# Reshaping a nanobody against a YlxR domain-containing protein

Our target is a YlxR domain-containing protein from Actinomycetes: MARRALPERTCVGCRKRAPASELLRIVAFGDGAGHFSLRPDAARRLPGRGANMHPDPACFAQAVRRRAFGRALRIAGIIDHGVLAEHVDAPTPTTGQPDRSRVASKVGRPT

And here is our starting nanobody: QVQLVESGGGLVQAGASLRLSCAASGSTYWDIVPFMGWYRQAPGKQRELVAAIRSESGSTNYADSVKGRFTISRDRAKNMVYLQMNSLKPEDTAVYYCNFAPPVGSPNDPSWGQGTQVTVSS

The site is a patch of strands and loops around the target's F29. The nanobody's CDR1 covers that ring with V33, P34 and F35, while CDR3 brings in P103 and V104. CDR2 forms salt bridges to the target's R39 and D80.

Every structure and outcome we discuss is a computed prediction, and nothing has been measured. Numbering runs sequentially along each chain, without an antibody scheme. Each variant is built on, and compared with, the current lead, our best design so far.

## P34S and F35H

We begin in CDR1 with P34S and F35H, which score below the starting design. Both original rings rest against the target's F29 and S37, but the variant has no reliable placement. More polar side chains may cover this patch poorly, though we cannot tell which mutation is responsible.

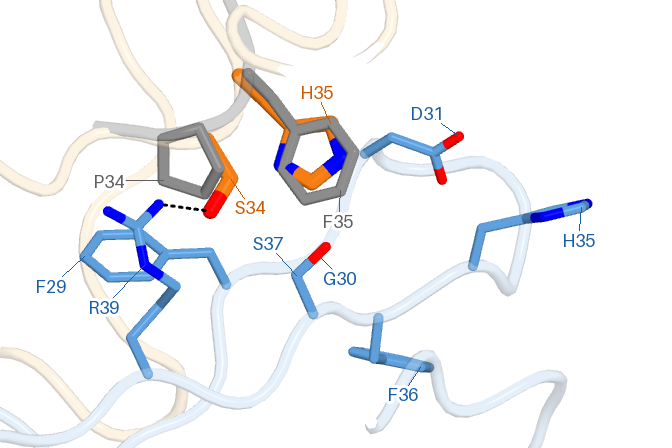
F35H and P34S, with old side chains in gray, new ones in orange, and target residues including F29 and S37 in blue. Only one of the repeated predictions is pictured each time, with dashes for its possible hydrogen bonds; the discussion ignores those that don't recur across predictions.

## V33S and R54S

Now take V33S with R54S. This variant scores above the starting design and becomes the current lead. The binder's S33 touches target F29 just as valine does, while S54 gives up the salt bridge to target D80 and finds no lasting partner. So that bridge appears dispensable, although the contacts do not explain the gain.

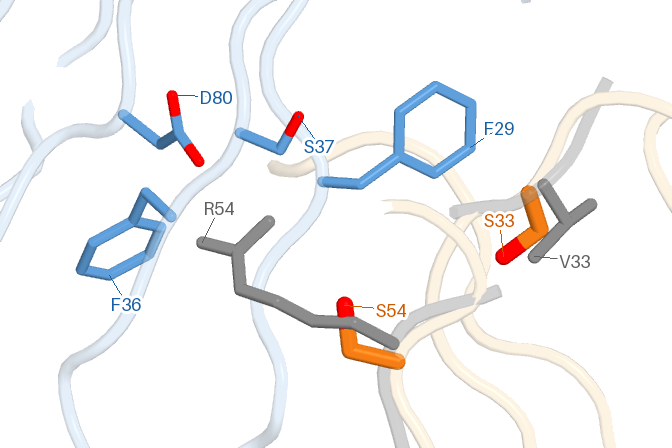
V33S and R54S beside target F29, S37 and D80.

## F35M, P102R and P103M

Together, F35M, P102R and P103M score far below the current lead. In the lead, binder F35 lies over target F29 through D31, P102 grazes F29, and P103 sits against target V27, F29 and P47. The variant's position is uncertain. Trading rings for long, flexible chains plausibly loosens that fit.

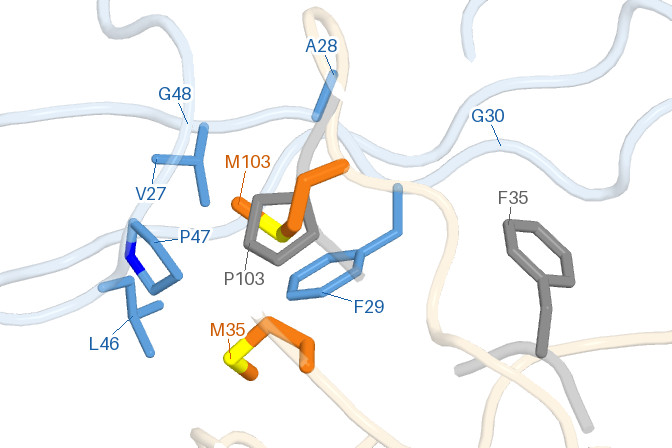
P103M and F35M near target V27, F29 and P47.

## E56D and S106Y

With E56D and S106Y, the design scores above the current lead, and we carry both forward. The binder's E56 pairs with target R39 but also lies near the negative D80. The shorter aspartate keeps the salt bridge without that close approach, which may relieve repulsion. Meanwhile, binder Y106 meets target P47 as serine does, but offers a broader, aromatic surface. Either mutation could supply the gain, which comes despite binder I32 losing a backbone hydrogen bond to target R39.

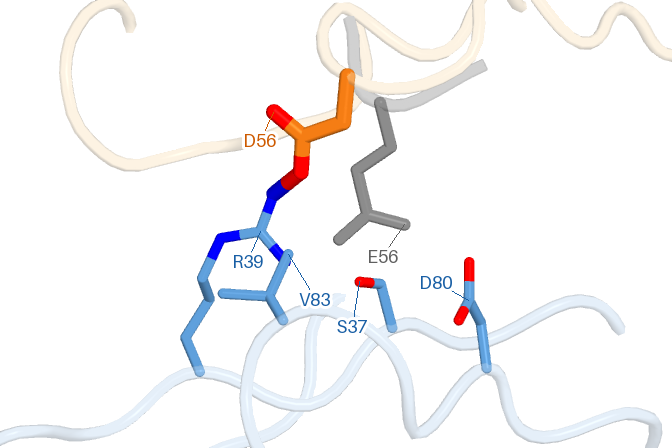
E56D among target S37, R39, D80 and V83.

## F35W and D109G

Next come F35W and D109G, and they score below the current lead. Binder F35 spans the target's F29, G30, D31, F36 and S37. With tryptophan there, the nanobody shifts and the ring rests only on D31. Binder position 109 has no stable contact either way. The larger ring may fit poorly in this setting, or the glycine may disturb CDR3.

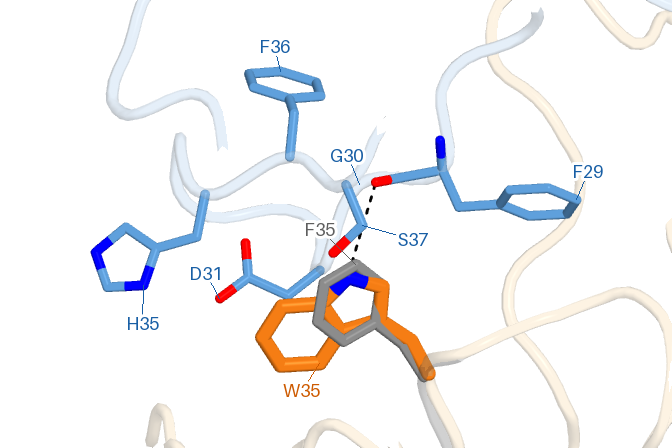
F35W with target F29, D31, F36 and S37.

## W30I, F35W and P102G

Here F35W returns alongside W30I and P102G. The combination scores above the current lead and replaces it.

The nanobody moves again, and this time its W35 lies across target F29, D31, H35, F36 and S37. Binder G102 makes a backbone hydrogen bond with target G30, where the proline only brushes F29. Remember that proline has no backbone NH to donate, so removing it may permit this pairing. The framework's Y39 also gains a hydrogen bond to target D31, while binder position 30 stays out of steady contact. Tryptophan's fit seems to depend on the surrounding sequence, and we cannot credit any one mutation yet.

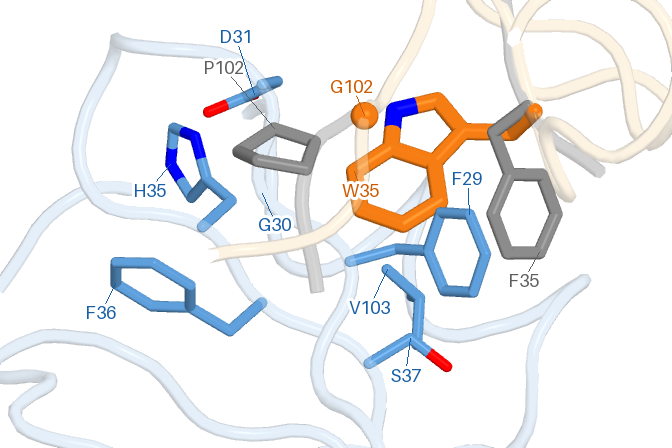
F35W and P102G near target F29, G30, D31 and H35, with the old binder laid onto the new pose.

## I32V and G102S

The pair I32V and G102S scores far below the current lead. Binder S102 preserves the backbone bond to target G30. However, binder I32 leans on target F29 and P47, whereas the shorter valine meets L46 instead. That lost packing is a plausible cause, though the serine could carry its own cost.

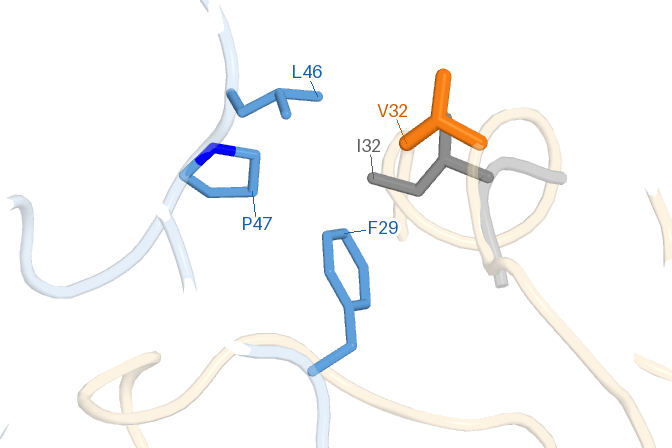
I32V beside target F29, L46 and P47.

## W35V, A52Y and P103F

What about W35V, A52Y and P103F? They score far below the current lead, and no dependable complex emerges. Valine is probably too small to replace binder W35 across the target's strands, and phenylalanine may crowd the place P103 occupies against target F29 and P47. Binder A52 has no steady partner, so tyrosine's effect there is unclear.

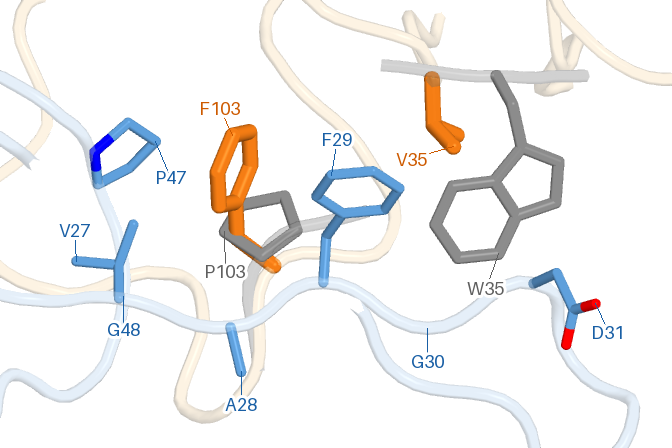
P103F and W35V near target F29, D31 and P47.

## S33T and P34L

Back in CDR1, S33T with P34L scores far below the current lead. In the lead, binder S33 only skims target F29, while P34 nestles against F29 and R39. We cannot trust the variant's contacts, but leucine is also hydrophobic, so the loss may concern proline's compact shape or its restraint of the loop.

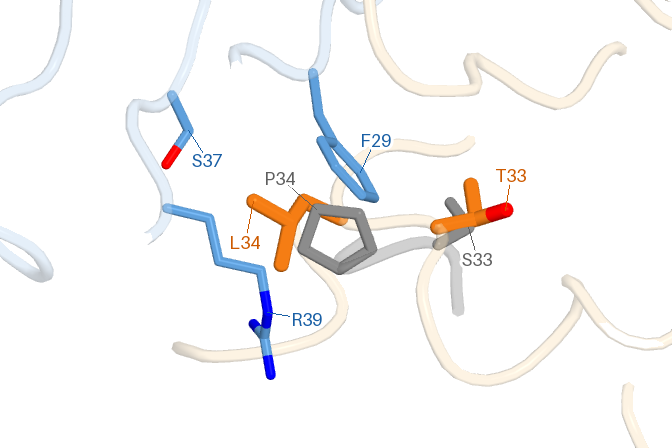
P34L and S33T with target F29, S37 and R39.

## P103E and Y106V

In CDR3, P103E and Y106V give a variant that scores far below the current lead. Both original residues touch target P47, and P103 also meets target F29. The prediction no longer settles on a binding mode. Glutamate would put a charge against nonpolar rings, a likely penalty, while valine removes an aromatic face.

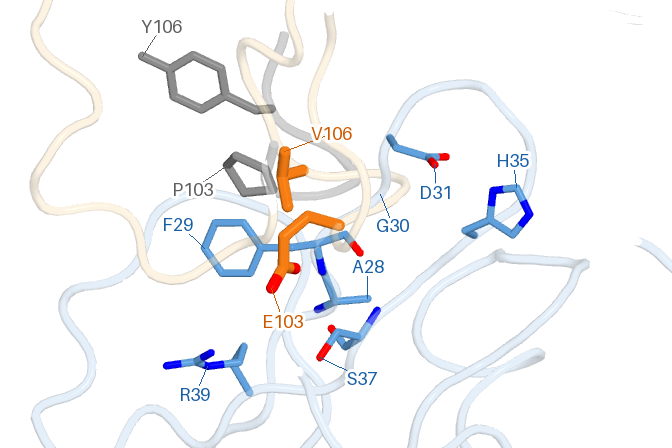
P103E and Y106V with target F29, D31 and R39, the variant laid onto the earlier design's pose.

## S33P and Y106F

Combine S33P with Y106F, and the design scores far below the current lead. Binder F106 retains tyrosine's contact with target P47, and position 33 goes from grazing target F29 to grazing R39. But the whole nanobody shifts. Despite new contacts elsewhere, its I32 leaves target F29 and P47, and its W35 leaves F36. Proline may be bending CDR1, although the missing tyrosine hydroxyl could matter too.

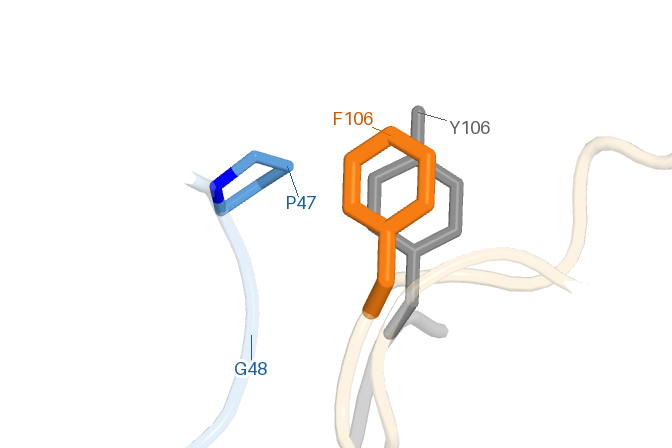
Y106F beside target P47 and G48.

## P34Y and S59E

The variant carrying P34Y and S59E scores far below the current lead. Binder S59 has no regular target contact, whereas P34 fits against target F29 and R39. Tyrosine may be too bulky for that spot, but without a credible placement for the variant, this remains an inference.

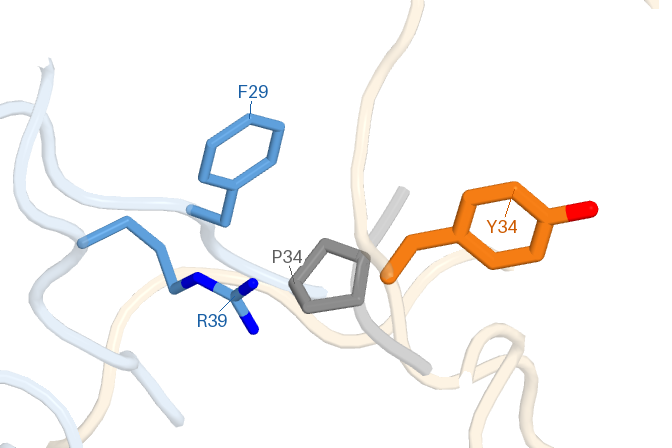
P34Y near target F29 and R39, with the variant laid onto the earlier design's pose.

## S59R, P103E and G105T

Now consider S59R, P103E and G105T, which score far below the current lead. Once more, glutamate replaces the proline lying against target F29 and P47, and the complex is poorly defined. Binder G105 only brushes target G48 and R49, but threonine could restrict the loop's turn. We cannot separate these effects from the arginine's.

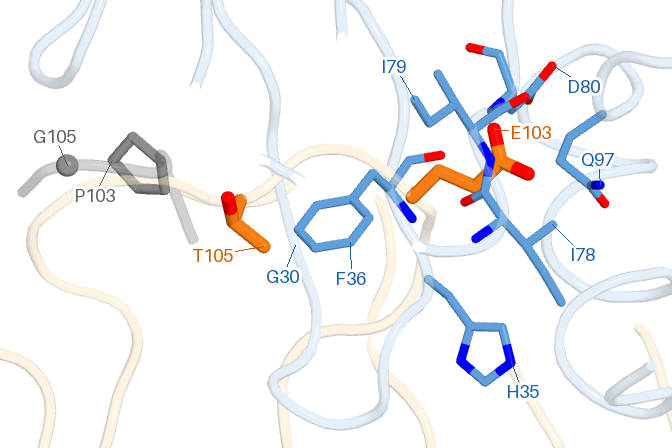
P103E and G105T with target G30, F36 and D80, the variant laid onto the earlier design's pose.

## W35F and Y106S

W35F and Y106S restore starting residues, and the result scores far below the current lead. Binder S106 still reaches target P47. Binder F35 keeps target F29, D31 and S37, but lacks tryptophan's reach to H35 and F36. As the nanobody repositions, its Y39 loses target D31 and its I32 loses P47. This suggests that at least one of the larger side chains supports the lead's arrangement.

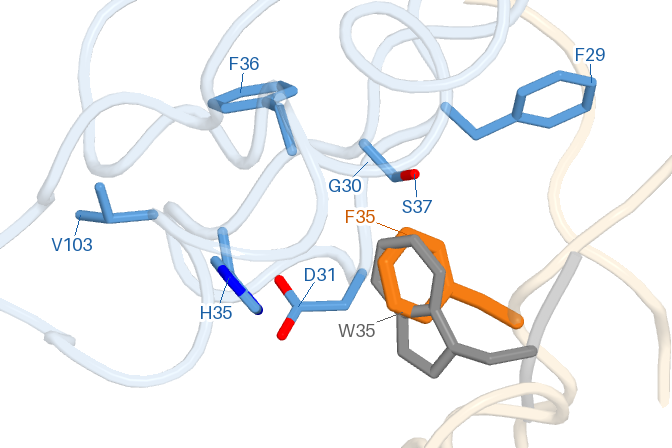
W35F among target F29, D31, H35 and F36.

## N99G and S111D

At the ends of CDR3, N99G and S111D score far below the current lead. Binder N99 hardly meets target D31, and S111 has no steady partner, so direct contacts explain little. The variant cannot be placed reliably. Perhaps glycine loosens the loop's base, or the added negative charge is unwelcome.

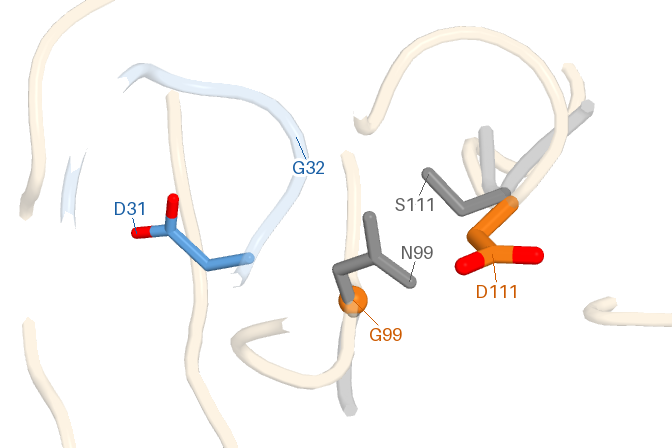
N99G and S111D with target D31 and G32, the variant laid onto the earlier design's pose.

## D56N, G102L and Y106H

With D56N, G102L and Y106H, the variant scores about level with the current lead, which stays in place. Binder N56 loses the salt bridge to target R39, and H106 lets go of target P47. Binder L102 keeps the backbone bond to target G30, so that bond does not require glycine. New packing, of binder Y29 on target P47 and binder L49 on target A104, may offset the losses.

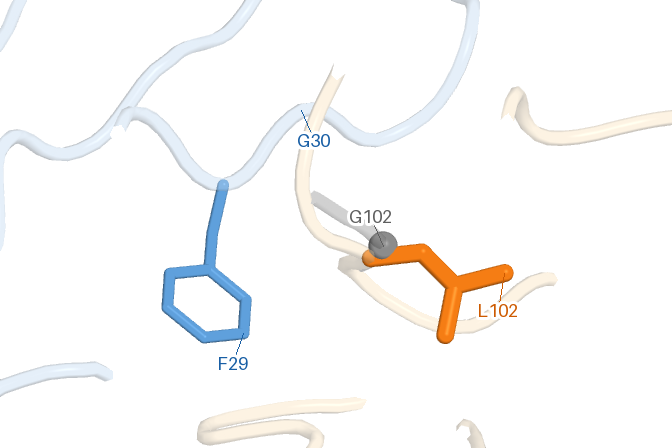
G102L beside target F29 and G30.

## The final design

Our best design carries W30I, V33S, F35W, R54S, E56D, P102G and S106Y. It scores far above the start, and its interface is predicted with confidence.

Here is its sequence: QVQLVESGGGLVQAGASLRLSCAASGSTYIDISPWMGWYRQAPGKQRELVAAISSDSGSTNYADSVKGRFTISRDRAKNMVYLQMNSLKPEDTAVYYCNFAGPVGYPNDPSWGQGTQVTVSS

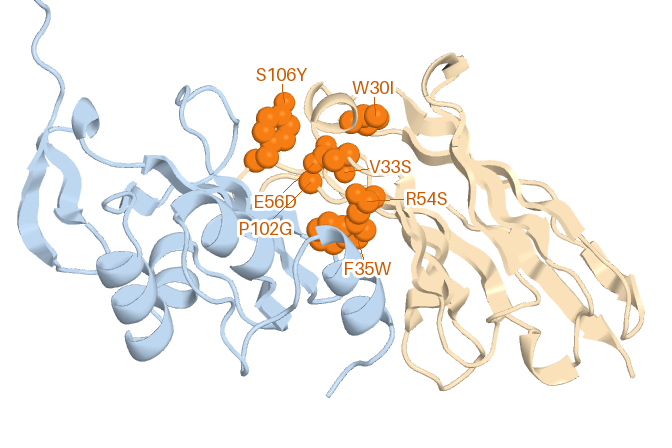
The final complex, with the target in pale blue, the binder in pale orange, and side chains that differ from the start as orange spheres.

## What this target wants

The predictions favor close, nonpolar coverage of the target's F29 and P47. On the binder, that means isoleucine at 32, prolines at 34 and 103, and a broad aromatic at 35, with tryptophan doing well alongside W30I and P102G. Binder V104, never varied, rests against target A28, F36 and I75.

They also favor backbone pairing, from binder V104 to target A28 and R49, and from a non-proline residue at 102 to target G30. The framework extends the interface, with Y39 on target D31, L49 on V107, and W112 on G32 and A33. At the edges, binder D56 suits target R39 and Y106 suits P47, though both appear replaceable when other contacts compensate.

Because the mutations come in groups, the warnings are inferences. The predictions disfavor designs that shorten binder I32, put proline at 33, put a small or polar residue at 35, replace P34 or P103, or combine glycine at 99 with aspartate at 111.